# Fitting a helical minibinder to a MarR-type protein

How can one small protein complement both charged and oily surfaces? The site on this HTH MarR-type domain-containing protein mixes arginines and acidic residues with aromatic and aliphatic side chains, and any polar group a binder covers must be compensated for the water it loses.

Target sequence: MPTIPASGQRQLSDMLMYRLYQAWSQSNPVFLRLCEGRFGITRREWRVLACAVEGGIMSSAELAAAAKLDLARTSRTLGALCEKGWLRRLHDSADRRVVRVEATAEGTARYEALLPEVSHLNDLLVQDLSEDEVALLRDFLGRIEQRGRRMAEDNIVTDKASRREGGTRRPRYA

Starting binder, 66 residues: GRSFEAYFSDFEDAFDAFVRRRDAAEEPSPARDRRIQRLLNRAFVALVEQGDHRLTLRLLREAAAL

All structures and effects on binding described here come from computation, not measurement. Each trial mutates the best design so far.

## 1. E5F and N41D

E5F with N41D is predicted to be harmless but no improvement, so neither is kept. In the binder's first helix, Phe5 rests against target Lys68 and Leu69, where glutamate made little contact. In the second, Asp41 preserves asparagine's hydrogen bond to target Tyr21, while binder Phe44 loses target Met17.

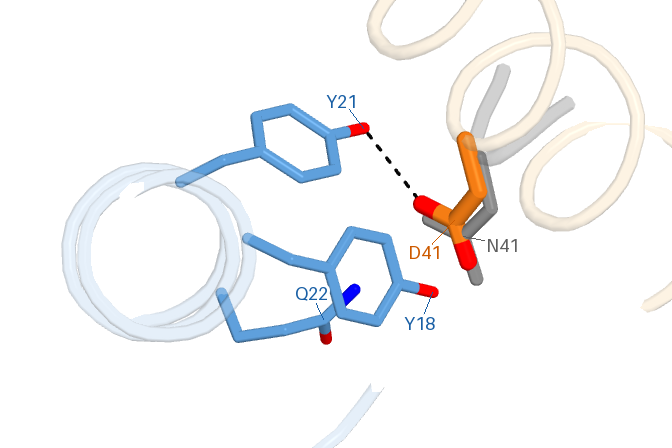
N41D, with the old side chain gray, the new one orange, and target Tyr18, Tyr21 and Gln22 blue. Only one of the repeated predictions is pictured each time, with dashes for its possible hydrogen bonds; the discussion ignores those that don't recur across predictions.

## 2. F15Y and R22K

With F15Y and R22K, both in the first helix, the design ranks about the same, and the starting sequence stays. The binder shifts, and its Tyr15 hydrogen-bonds to the backbone of target Ser25 but gives up packing against Asn28 and Pro29. Binder Lys22 avoids arginine's closeness to target Arg33. Gains and losses may cancel.

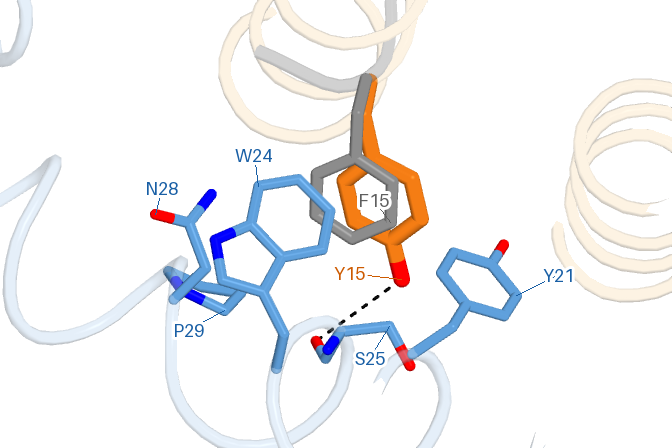
F15Y beside target Trp24, Ser25, Asn28 and Pro29.

## 3. E5L and A6S

Predicted affinity increases with E5L and A6S, and both are carried forward. Binder Leu5 leans on target Lys68, which glutamate only grazed, plausibly exploiting lysine's hydrocarbon stem. Binder Ser6 repeats alanine's contacts with target Asp70 and Arg73. Neither mutation can be credited alone.

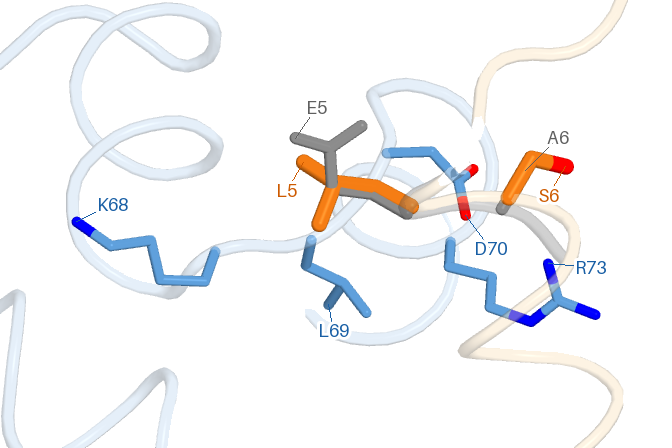
E5L and A6S with target Lys68, Leu69, Asp70 and Arg73.

## 4. S6N and D23N

The pairing of S6N and D23N is expected to hurt and is dropped. Binder Asn6 adds a hydrogen bond to target Asp70, but farther along the helix, Asn23 cannot maintain aspartate's salt bridge to target Arg33. The lost charge pair may outweigh the new bond.

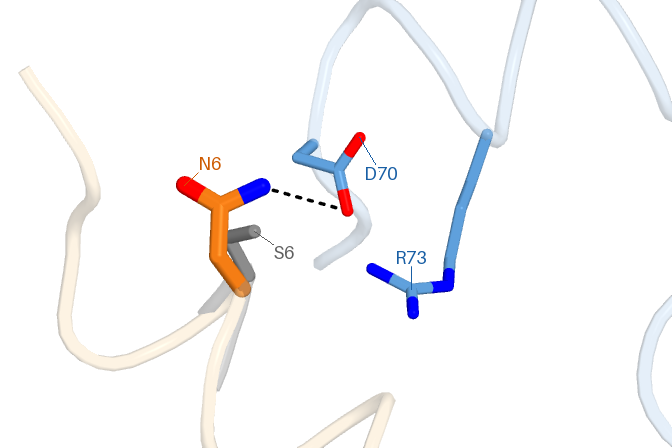
S6N near target Asp70 and Arg73.

## 5. R20E and E49D

The design with R20E and E49D ranks worse and is set aside. Binder Arg20 forms a salt bridge with target Glu36, so glutamate there probably turns attraction into repulsion. In the binder's second helix, Asp49 loses faint contacts with target Met15 and Met17, and binder Asn41 loses a hydrogen bond to target Tyr18.

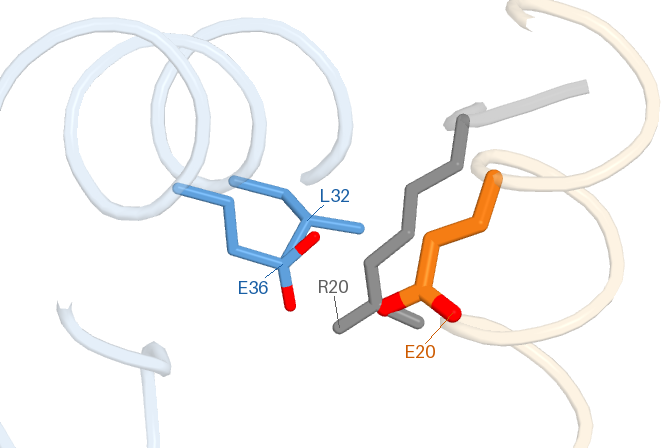
R20E beside target Leu32 and Glu36.

## 6. D10A and D13N

D10A and D13N make the design far less likely to bind, by the model, and are rejected. Binder Asp10 ordinarily pairs with target Arg73, and binder Asp13 with target Arg44 and Arg73. Without these charges the binder cannot be placed reliably, suggesting that together they anchor its first helix.

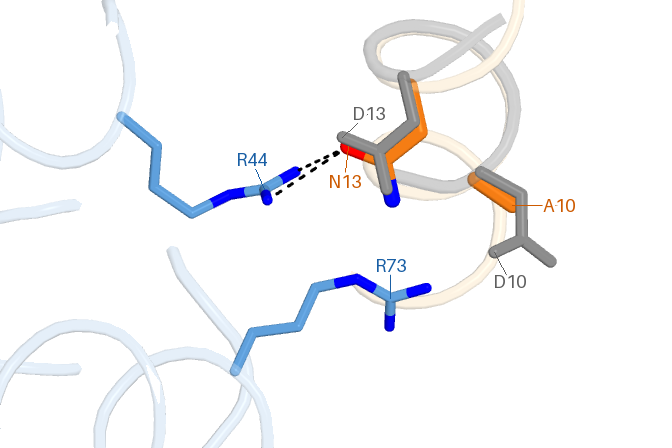
D10A and D13N with target Arg44 and Arg73.

## 7. D10A and V19L

Combining D10A with V19L decreases predicted affinity, and neither is kept. Binder Ala10 scarcely reaches target Arg73, and the missing salt bridge is a likely cost. The bulkier Leu19 adds target Asn28 to valine's contacts with Pro29 and Leu32, while binder Phe15 loses target Pro29.

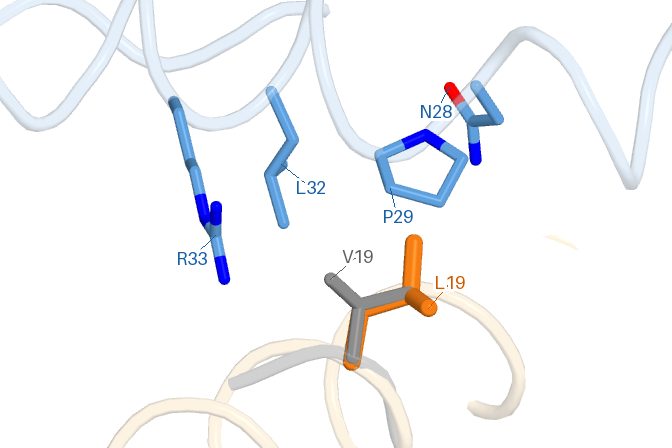
V19L among target Asn28, Pro29, Leu32 and Arg33.

## 8. D13P and F15L

Together, D13P and F15L are predicted to be very harmful and are discarded. No dependable binding arrangement emerges. Proline removes the salt bridges to target Arg44 and Arg73 and may distort the helix, while leucine removes the ring lying against target Trp24.

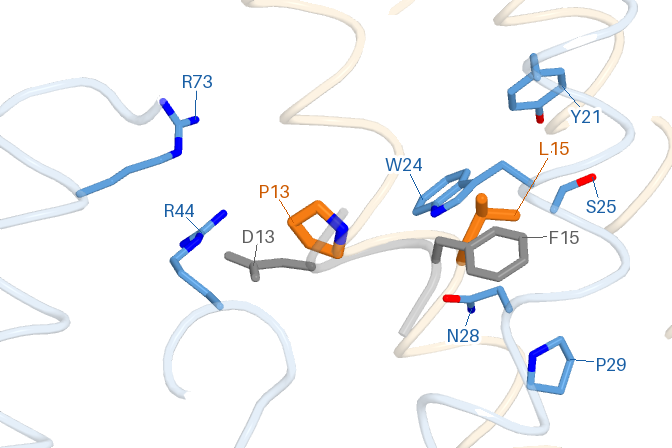
D13P and F15L with target Trp24, Asn28, Arg44 and Arg73.

## 9. F15H and E49I

F15H and E49I increase predicted affinity greatly, giving a new best design so far. The binder repositions, and its His15 retains packing against target Trp24 while hydrogen-bonding to Ser25 and Asn28. A compact polar ring seems to suit this partly polar patch. Binder Ile49 just brushes target Leu12, and binder Leu5 now reaches target Leu69. The gain belongs to the two mutations jointly.

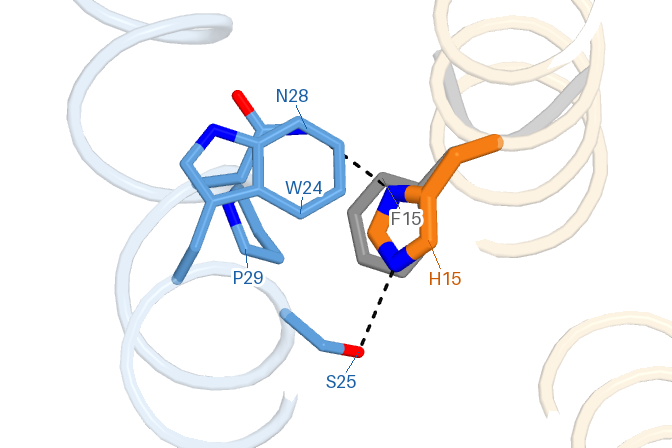
F15H against target Trp24, Ser25, Asn28 and Pro29.

## 10. S6T and N41E

With S6T and N41E, the design ranks far worse and is abandoned. Binder Thr6 keeps serine's contacts, but Glu41 forfeits asparagine's hydrogen bonds to target Tyr18, Tyr21 and Gln22. A longer, charged group that cannot donate such bonds may fit poorly here. Binder His15 and Gln37 also lose bonds to target Ser25 and Tyr21, respectively.

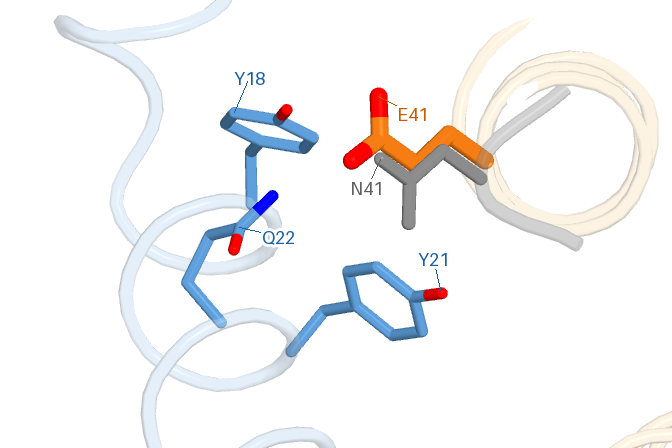
N41E facing target Tyr18, Tyr21 and Gln22.

## 11. L5V and E12K

L5V plus E12K is expected to hurt badly and is not adopted. Binder Val5 keeps target Leu69 but loses Lys68. Binder Lys12 lies against target Trp24, whereas glutamate formed salt bridges with target Arg44 and Arg47. The binder shifts, perhaps because positive charge is unwelcome beside those arginines.

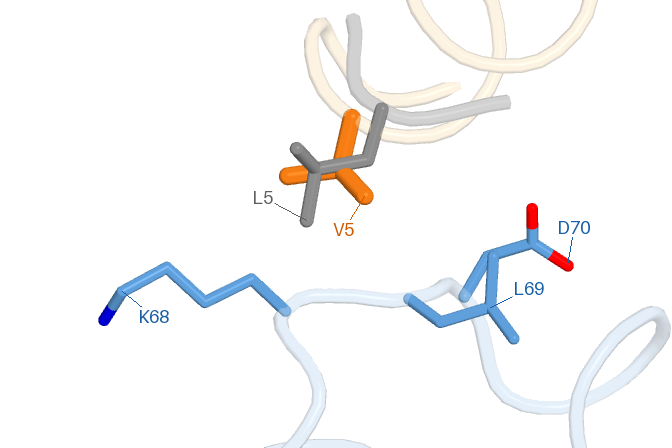
L5V near target Lys68, Leu69 and Asp70.

## 12. S9N and I49Y

S9N and I49Y are predicted to be helpful together, and both are retained. Where serine simply touched target Arg73, binder Asn9 also meets target Leu69 and hydrogen-bonds to the backbone of Lys68 and Asp70. Binder Tyr49 settles against target Leu12 and bonds to the backbone of Met17 and Tyr18. Both appear to satisfy main-chain groups that their predecessors left unused.

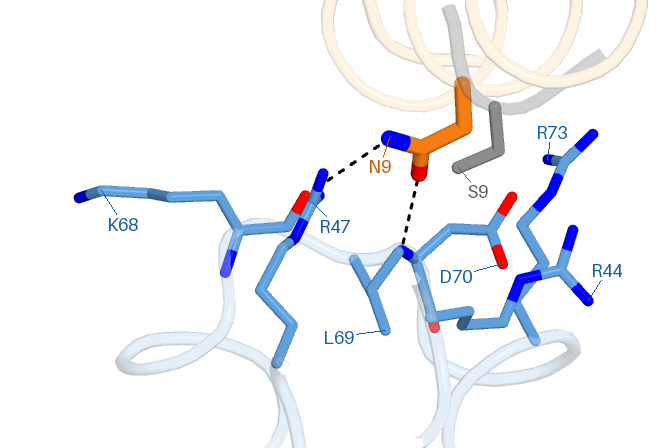
S9N alongside target Lys68, Leu69, Asp70 and Arg73.

## 13. Q50D and H53Y

After Q50D and H53Y, predicted affinity decreases sharply, so both are dropped. Binder Asp50 gains a glancing contact with target Arg163, while Tyr53, in the binder's third helix, loses histidine's similarly faint one. These contacts do not explain the result.

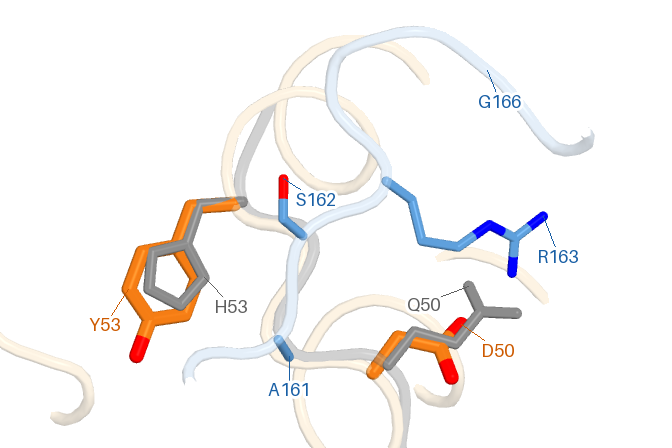
Q50D and H53Y near target Ser162, Arg163 and Gly166.

## 14. D13P and R20P

The D13P and R20P variant ranks far worse and is rejected. The model finds no trustworthy placement for it. The side chains that paired with target Arg44, Arg73 and Glu36 are gone, and prolines, lacking a backbone amide hydrogen, probably disrupt the first helix.

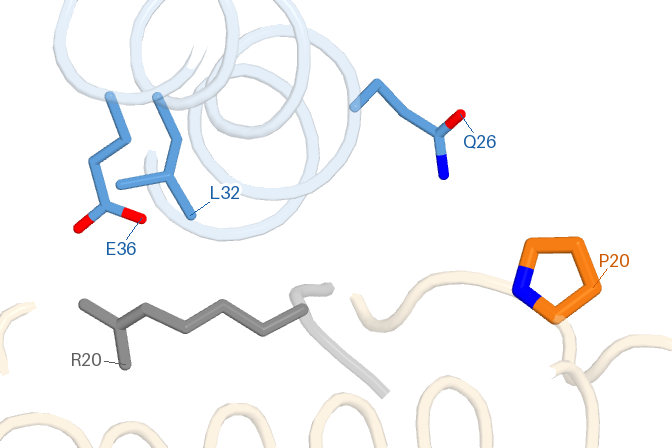
R20P, laid onto the earlier design's pose, with target Gln26, Leu32 and Glu36.

## 15. L5Y and F44Y

L5Y and F44Y leave the design less likely to bind, by the model, and are not kept. Binder Tyr5 touches target Lys68 but loses Leu69. In the second helix, binder Tyr44 trades packing against target Met17 for a hydrogen bond to its backbone, which may not repay the lost nonpolar contact.

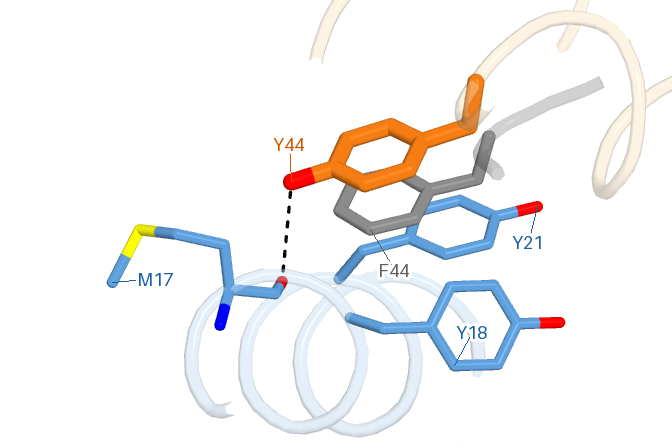
F44Y beside target Met17, Tyr18 and Tyr21.

## 16. N9M and R22K

N9M with R22K is predicted to be harmful and is discarded. Binder Met9 still contacts target Leu69 and Arg73 but cannot reproduce asparagine's hydrogen bonds to the target backbone, a plausible cause. Binder Lys22 again stays clear of target Arg33, with no net benefit for the pair.

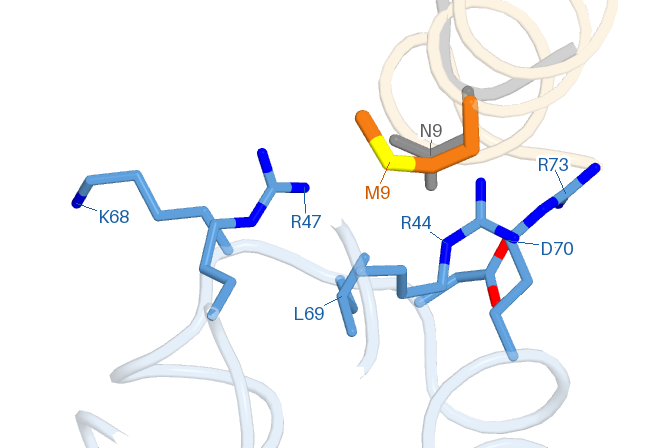
N9M with target Lys68, Leu69, Asp70 and Arg73.

## 17. D10P and Y49F

D10P and Y49F are expected to hurt greatly, and neither survives. Binder Pro10 loses the salt bridge to target Arg73, and nearby binder Ser6 leaves target Asp70, perhaps through helix distortion. Binder Phe49 nestles among target Leu12, Met15, Met17 and Tyr18 but lacks the hydroxyl for tyrosine's backbone bonds.

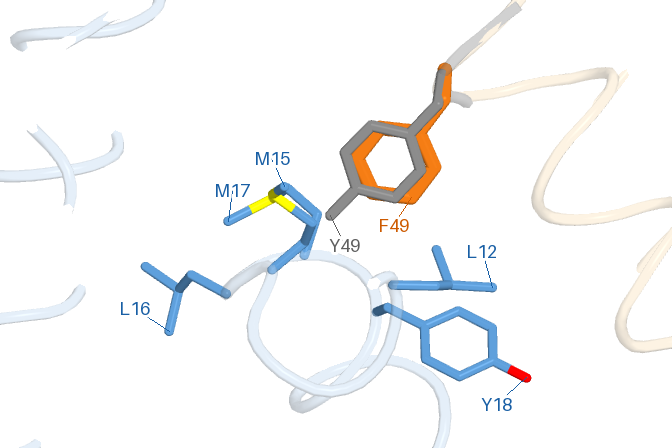
Y49F among target Leu12, Met15, Met17 and Tyr18.

## 18. L40M and D52S

L40M and D52S leave predicted affinity essentially unchanged, and the best design so far stands. Binder Met40, like leucine, only skims target Tyr21. In a binder loop, Ser52 gives up aspartate's slight contact with target Glu165 through Thr168. Both positions seem peripheral, although binder His15 loses its bond to target Ser25.

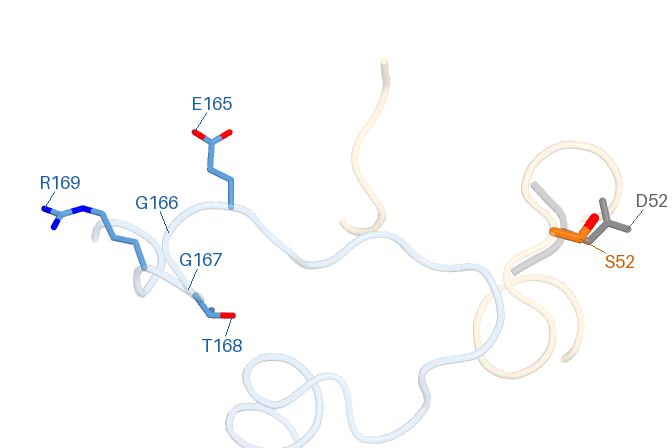
D52S near target Glu165, Gly166, Gly167 and Thr168.

## 19. Q37N and N41Q

With Q37N and N41Q, the design ranks far worse and is set aside. The shorter binder Asn37 loses glutamine's hydrogen bond to target Tyr21. The longer Gln41 bonds to target Tyr18 instead of Tyr21 and Gln22, and binder His15 again loses its bond to target Ser25. Since both mutated residues remain amides, reach probably matters.

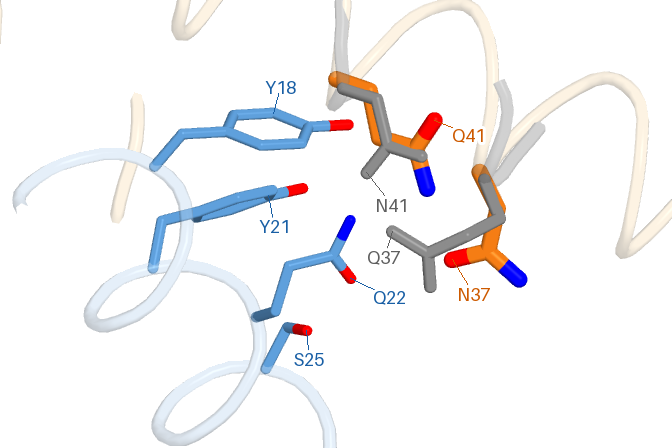
Q37N and N41Q with target Tyr18, Tyr21, Gln22 and Ser25.

## What the target asks of a binder

The best design overall comes from trial 12. It carries E5L, A6S, S9N, F15H and E49Y and ranks far better than the start.

Final sequence: GRSFLSYFNDFEDAHDAFVRRRDAAEEPSPARDRRIQRLLNRAFVALVYQGDHRLTLRLLREAAAL

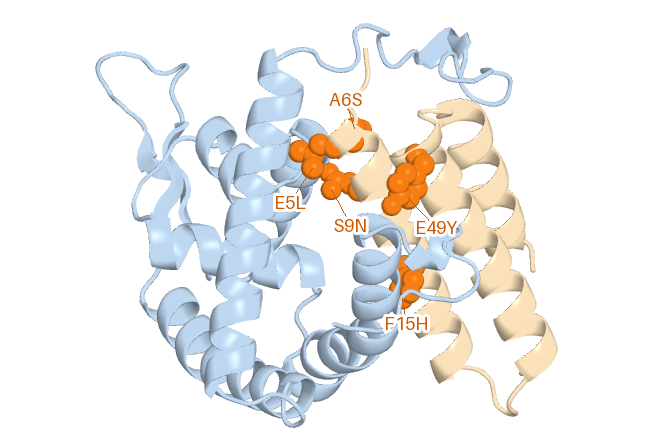
The final complex, with the target pale blue, the binder pale orange and side chains differing from the start as orange spheres.

Along the binder's first helix, the predictions favor complementary charge: Asp10, Glu12, Asp13, Asp16 and Asp23 face target arginines, while binder Arg20 faces target Glu36. They also favor binder Leu5, Ser6 and Asn9 for packing and hydrogen bonding along the target's Lys68 to Asp70 loop, and a small polar ring at binder position 15.

On the second helix, the favored design sets nonpolar Phe44 and Val45 around target Tyr18, offers amides of matched length through binder Gln37 and Asn41, and reaches the target backbone with binder Tyr49.

The predictions disfavor prolines in the first helix, neutralized or reversed salt bridges, and resized amides at binder positions 37 and 41. Because mutations come in pairs throughout, each single-residue preference remains an inference.